# Reading a minibinder interface with a Fis-like protein

The target is a putative Fis-like DNA-binding protein from Pseudomonadota, possibly just one domain of it.

Target sequence: MESPAYTKQDKYNENDIKTDSRLADTVRLALGKYFEDLDGHAGNDLYRMVIDEVEKPLLDMVMQQMGGNQTHAAQILGITRSTLRKKLKRHQLD

Starting binder, an 83-residue minibinder: DKSVAEKVLIKALASKENQSIRDFAEAVKNDDKDKAVEAFEKYEKEHKEAIKKNGGKPSRKSLLISFLARVLYLLFLPRKANQ

The predicted pose of the binder on its target:
Amino acid sequence: MESPAYTKQDKYNENDIKTDSRLADTVRLALGKYFEDLDGHAGNDLYRMVIDEVEKPLLDMVMQQMGGNQTHAAQILGITRSTLRKKLKRHQLD
Amino acid sequence: DKSVAEKVLIKALASKENQSIRDFAEAVKNDDKDKAVEAFEKYEKEHKEAIKKNGGKPSRKSLLISFLARVLYLLFLPRKANQ
Repeated sequence: MESPAYTKQDKYNENDIKTDSRLADTVRLALGKYFEDLDGHAGNDLYRMVIDEVEKPLLDMVMQQMGGNQTHAAQILGITRSTLRKKLKRHQLD
Repeated sequence: DKSVAEKVLIKALASKENQSIRDFAEAVKNDDKDKAVEAFEKYEKEHKEAIKKNGGKPSRKSLLISFLARVLYLLFLPRKANQ
């Protein structure tokens, strides 16, 4: 690419940004602050830490909505019941 | 009505040990803009002070909480540029 695509995409990719932009934009901005606060120290496990923190309340909410029915919760989540059991055990929600 | 992302983040933050974070989550849950701003700004000040007290080295847990709180804050308080 000869011109900086990031300038065009940042400014003229408004349709994609507008359709789901609030969450994606907030994540990008919050990550900018995260790296600023990290200030060059070693960051590790970022993906796992973020996913686990979001996954736990998600699983808890879905299990409560389904009255503890793991089969129904797995269907709503789009994962197998076996996978759901492993995740619930990892988060101590079983 | 709150999005799934907002609901998940409110629940995640409501269980945290820090009082300012719990106050922030509760204020967002109740659509109390003034209290949400107040609690978030109080937490951010505490967060910065804790980093300074630790010689500029943030804890991984406090960074995660700050990240999640900021995502919720930006979702809850829409920016003027989005209008």

The site is mostly helical. It includes the nonpolar target residues L23, V27, L29, A30, L31, M49, V50 and V54, the charged R22, K33, D37, E53 and D60, and a loop from H41 to N44. The binder meets it mainly with helices 1 and 4.

All structures and binding outcomes here come from computer models of the complex, not from measurement. Every substitution is in the binder, and each variant is made from the running best and compared with it.

## 1. E44V and R60L

Problem: Binder E44, in helix 3, grazes target K33. Binder R60, in helix 4, hydrogen-bonds to target N44 and rests on M49. Should E44V with R60L be considered a gain-of-binding variant?

Solution: No, it is predicted to lose a great deal of binding, and no reliable pose emerges. Replacing charged side chains with greasy ones may sacrifice polar interactions or disturb the binder itself, but neither substitution can be singled out.

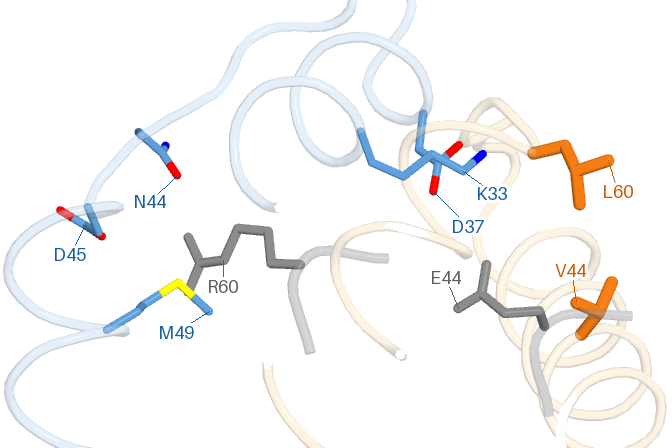
R60L and E44V, laid onto the earlier design's pose, near target K33, N44 and M49, with old side chains gray, new ones orange and target residues blue. Throughout, dashed lines are the polar contacts of just the one model drawn; the description keeps to bonds found in a majority of the models.

## 2. R60Q

Problem: Binder R60 reaches target N44 and M49. Does R60Q make a better or a worse binder?

Solution: Neither; predicted binding stays comparable. Glutamine keeps the M49 contact and hydrogen-bonds to target Y34 instead, suggesting that the positive charge is dispensable.

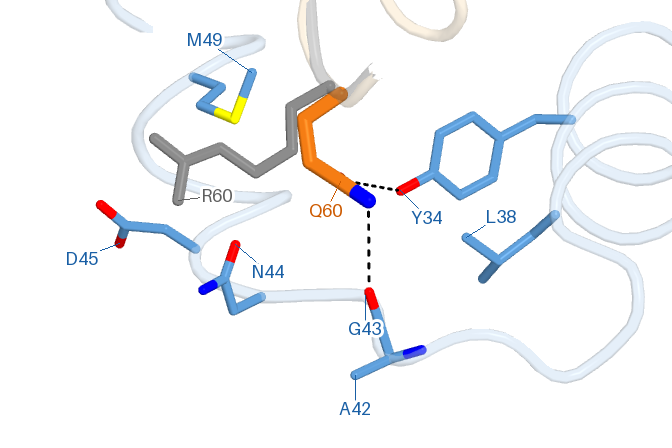
R60Q with target Y34, N44 and M49.

## 3. L63M

Problem: Binder L63, in helix 4, lies against target Y34 and D37. Compared with the running best, does L63M improve binding?

Solution: No, modelled binding is on a par. Methionine keeps those contacts and adds target L38. Either nonpolar side chain seems to fill the space adequately.

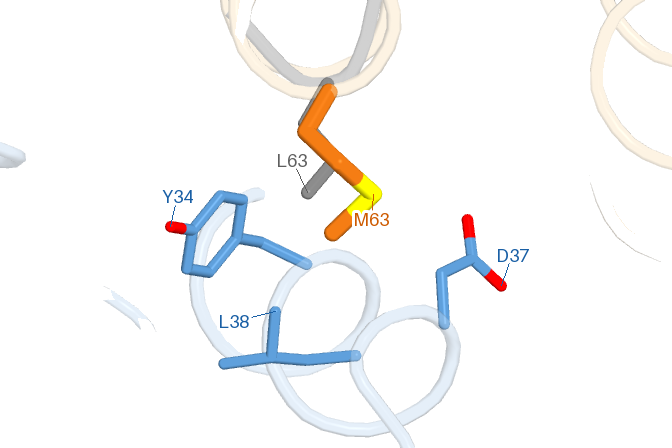
L63M with target Y34, D37 and L38.

## 4. V71Q

Problem: Binder V71, in helix 4, sits against target V27. Is V71Q a gain-of-binding variant?

Solution: No, predicted binding falls sharply, and the binder's placement becomes uncertain. A larger, polar side chain probably fits poorly where valine meets valine, since burying an amide means stripping away its water.

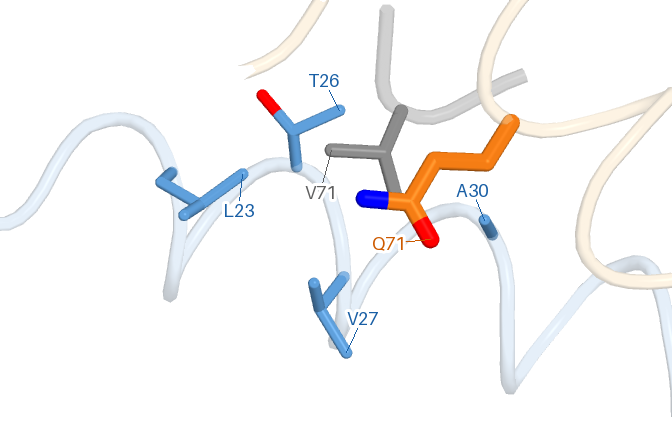
V71Q with target L23, T26, V27 and A30.

## 5. R60Q and P78N

Problem: Binder R60 contacts target N44 and M49, while binder P78, late in helix 4, only brushes target R22. Do R60Q and P78N together make a better or a worse binder?

Solution: A better binder, by prediction, and it becomes the running best. Q60 keeps the M49 contact, and N78 settles against target R22. Binder L63 gains target L38, binder K48 moves away from the like-charged target K33, and binder L75 loses its backbone hydrogen bond to R22.

Since R60Q alone is neutral, P78N probably supplies the gain, alone or in concert with it. Removing proline may relax the end of the helix.

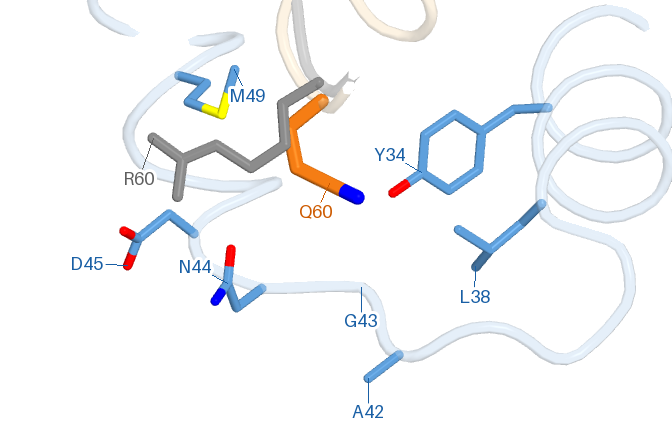
R60Q with target Y34, G43, N44 and M49.

## 6. K61R

Problem: Binder K61, in helix 4, has only slight contact with target M49. Does K61R bind better than the running best?

Solution: Yes, computed binding improves, and K61R is carried forward. Arginine forms a salt bridge with target E53. Its longer reach may help, though this does not show that the bridge causes the gain.

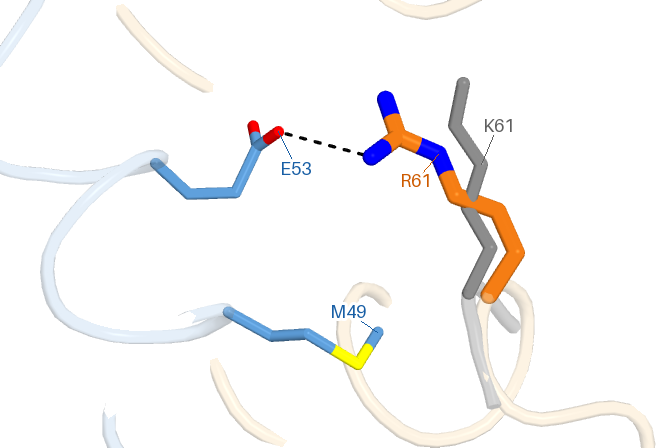
K61R with target M49 and E53.

## 7. S66A

Problem: Binder S66, in helix 4, skims target D37. Should S66A count as a gain-of-binding variant?

Solution: No, predicted binding is neutral, and the substitution is not kept. Alanine makes no lasting target contact. Binder R70 leaves the like-charged target K33 and pairs with D37, a seemingly favorable change that brings no clear benefit.

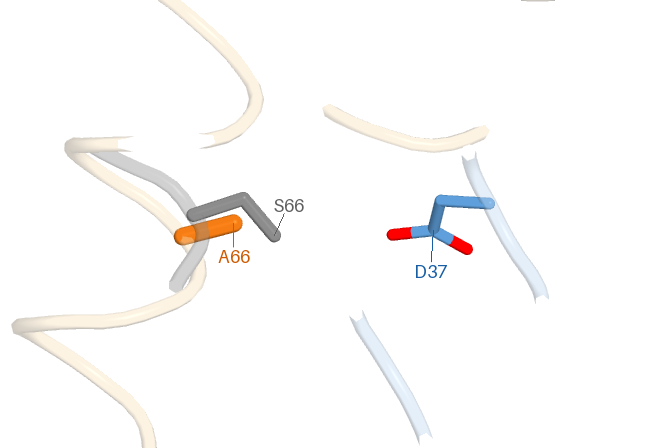
S66A with target D37.

## 8. K57I

Problem: Binder K57, in the loop before helix 4, leans on target H41. Does K57I turn this into a better or a worse binder?

Solution: Neither; it stays comparable in the model, and K57 remains. Isoleucine also leans on H41, while binder P58 draws closer to target L38 and H41. The contact apparently needs no charge.

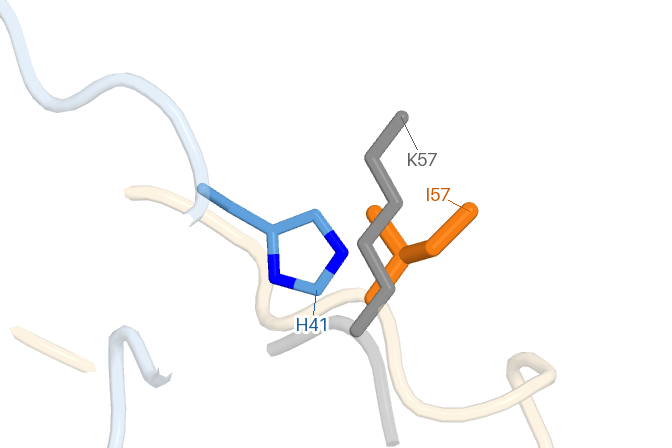
K57I with target H41.

## 9. K7Y

Problem: In the running best, binder K7, in helix 1, hardly reaches target M61. Does the K7Y version have improved binding?

Solution: No, predicted binding declines. Tyrosine does lie against M61, as aromatic rings often do with methionine, so the contacts leave the loss unexplained.

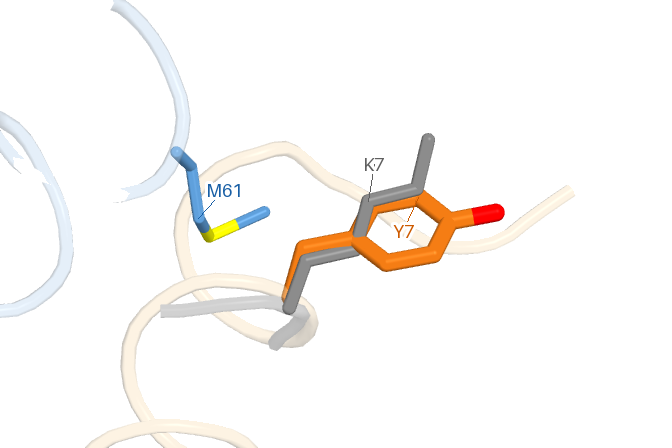
K7Y with target M61.

## 10. L74K

Problem: Binder L74, in helix 4, covers target T26 and L29. Is L74K a gain-of-binding variant?

Solution: No, it is expected to lose binding heavily. Lysine keeps T26 but gives up L29, and a new salt bridge between binder R70 and target D37 does not compensate. A charged tip is probably a poor replacement for leucine on this nonpolar patch.

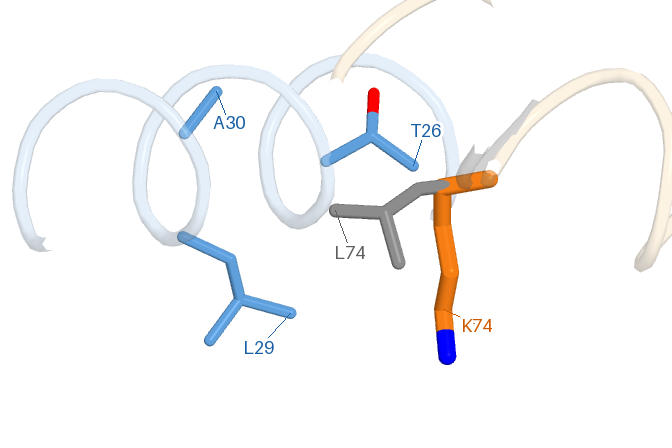
L74K with target T26, L29 and A30.

## 11. L68P and L75I

Problem: In helix 4, binder L68 rests on target E53, and binder L75 on target L23 and T26. Do L68P and L75I make a better or a worse binder?

Solution: A far worse binder, by prediction, with no dependable pose. Proline lacks the backbone NH needed in mid-helix and is the natural suspect. However, isoleucine also changes the packing shape, and neither is tested alone.

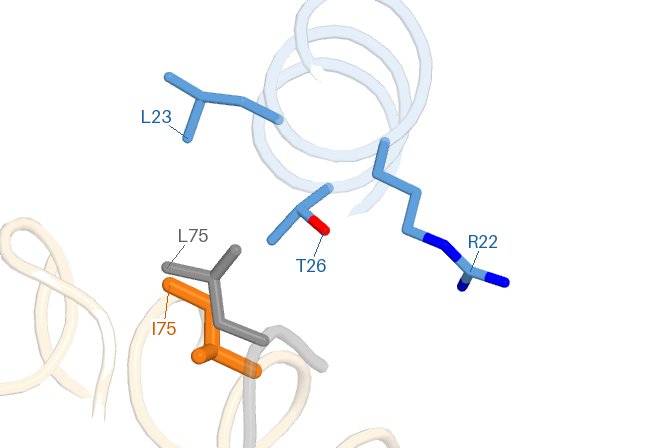
L75I with target R22, L23 and T26.

## 12. R70I

Problem: Binder R70, in helix 4, lies across target A30 and K33, close to the latter's positive charge. Does R70I improve on the running best?

Solution: No, modelled binding declines steeply, and no convincing complex forms. Arginine's long, flexible stem may pack here while its tip stays in water, which a short, branched isoleucine cannot imitate. Any relief from charge repulsion seems outweighed.

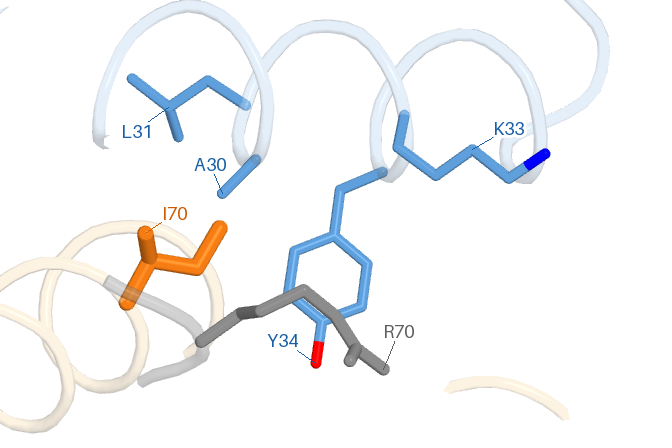
R70I with target A30, L31, K33 and Y34.

## 13. L64V

Problem: Binder L64, in helix 4, presses on target M49, V50 and E53. Should L64V be considered a gain-of-binding variant?

Solution: Yes, it gains predicted binding and becomes the running best. Valine keeps M49 and V50 but releases E53. Binder Q60 now hydrogen-bonds to target Y34 and touches G43. The smaller side chain may let the helix seat more snugly without crowding the glutamate.

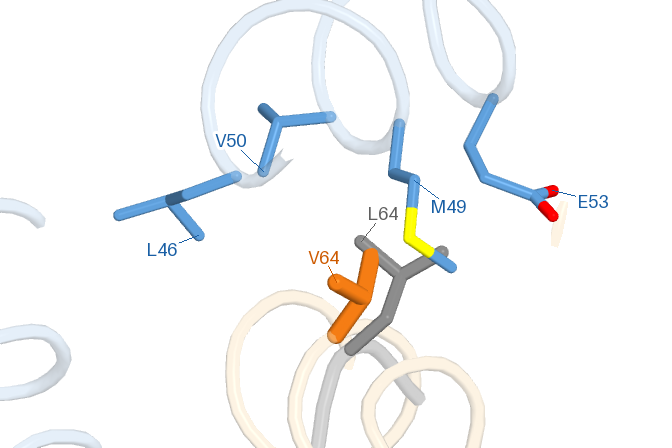
L64V with target L46, M49, V50 and E53.

## 14. R61A

Problem: Binder R61 rests on target M49 and forms a salt bridge with E53. Does R61A give a better or a worse binder?

Solution: Neither; computed binding stays comparable, and R61 is retained. Alanine loses the bridge and scarcely meets M49, and binder Q60 loses target G43. With V64 present, the bridge appears dispensable, which cautions against crediting it for the earlier K61R gain.

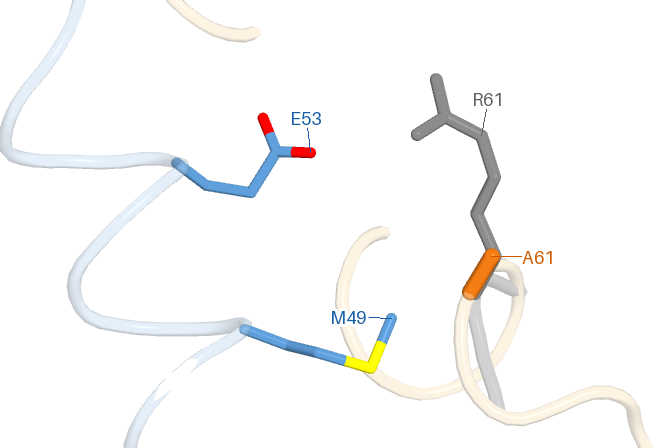
R61A with target M49 and E53.

## 15. P58M and I65T

Problem: Binder P58, in the loop, lightly touches target D37, L38 and H41. Binder I65, in helix 4, grazes target E53. Do P58M and I65T improve binding over the running best?

Solution: No, predicted binding declines. Neither new residue holds a target contact. Proline may brace the loop, or isoleucine may support the binder's fold, but their effects cannot be separated.

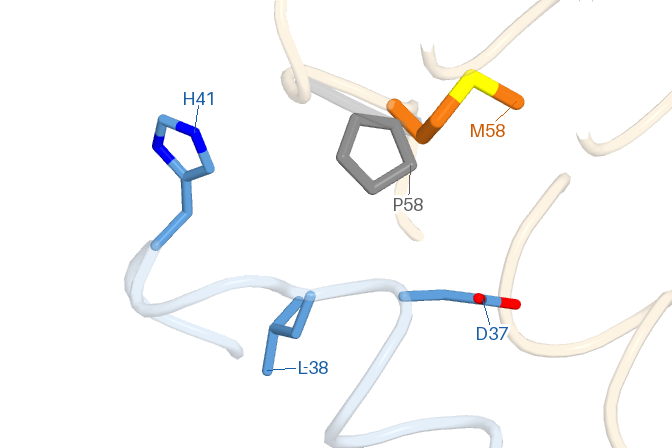
P58M with target D37, L38 and H41.

## 16. I65P and R79D

Problem: In helix 4, binder I65 just reaches target E53, and binder R79 just reaches target R22. Is I65P with R79D a gain-of-binding variant?

Solution: No, the predicted loss is large. D79 forms a salt bridge with R22, while P65 has no stable target contact. Binder K7 and P58 pack more closely on the target, and binder Q60 loses target G43. Proline may distort the helix enough to outweigh the new bridge, though the effect of R79D alone is unknown.

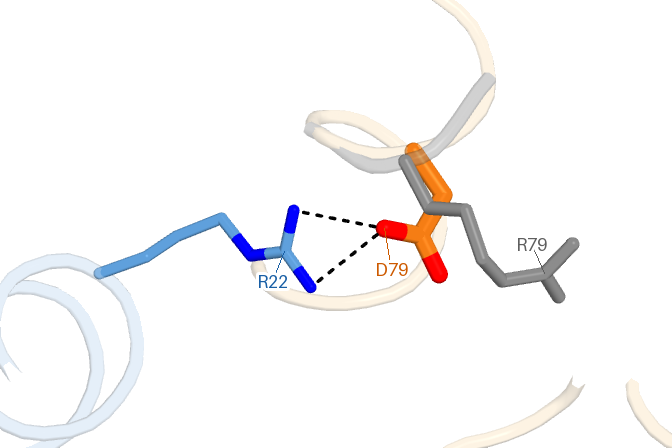
R79D with target R22.

## 17. V71Q

Problem: In the present running best, binder V71 contacts target T26 and V27. Does V71Q make this a better or a worse binder?

Solution: A much worse binder, again by prediction. Glutamine hydrogen-bonds to T26 and touches T26, V27 and A30. Binder R70 gains a salt bridge with target D37 but loses A30, and binder L75 loses target R22 and T26. The larger polar residue seems to dislodge its neighbors, at a cost its hydrogen bond cannot repay.

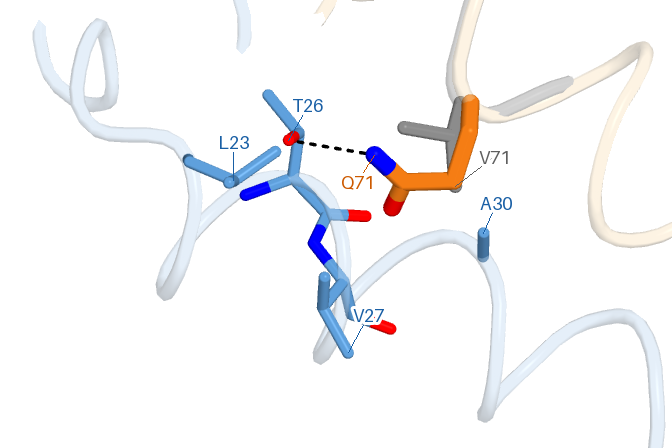
V71Q with target L23, T26, V27 and A30, the old binder laid onto the new pose.

## What this target wants from a binder

The best design carries R60Q, K61R, L64V and P78N. It is predicted to bind far better than the start, with a confidently modelled interface.

Final sequence: DKSVAEKVLIKALASKENQSIRDFAEAVKNDDKDKAVEAFEKYEKEHKEAIKKNGGKPSQRSLVISFLARVLYLLFLNRKANQ

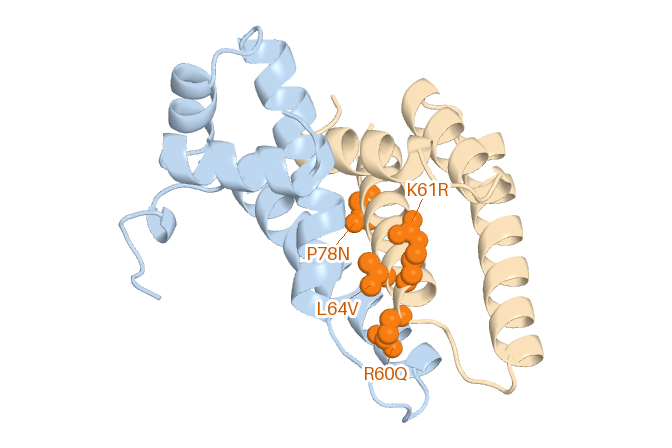
The whole final complex, with the target pale blue, the binder pale orange and side chains that differ from the start as orange spheres.

The predictions favor an unbroken helix 4 with a closely fitted nonpolar face. That means compact valines at binder position 64, against target M49 and V50, and at 71, against target T26 and V27. Leucine suits binder position 74 beside target L29, while leucine or methionine serves at 63. Binder F67 and L75 complete this face, and binder A5, V8 and K11 add contacts from helix 1, though none of these is varied alone.

Around that face, the models favor keeping the long binder R70 and placing asparagine at 78 beside target R22, a choice tested only with Q60. They tolerate arginine or glutamine at binder position 60, lysine or isoleucine at 57, and serine or alanine at 66. Arginine at 61 is predicted to beat lysine, yet alanine matches it once V64 is present.

The predictions argue against glutamine at binder position 71, lysine at 74, isoleucine at 70, tyrosine at 7 and, probably, proline in the middle of helix 4. They favor preserving the nonpolar fit over adding hydrogen bonds or salt bridges at its expense.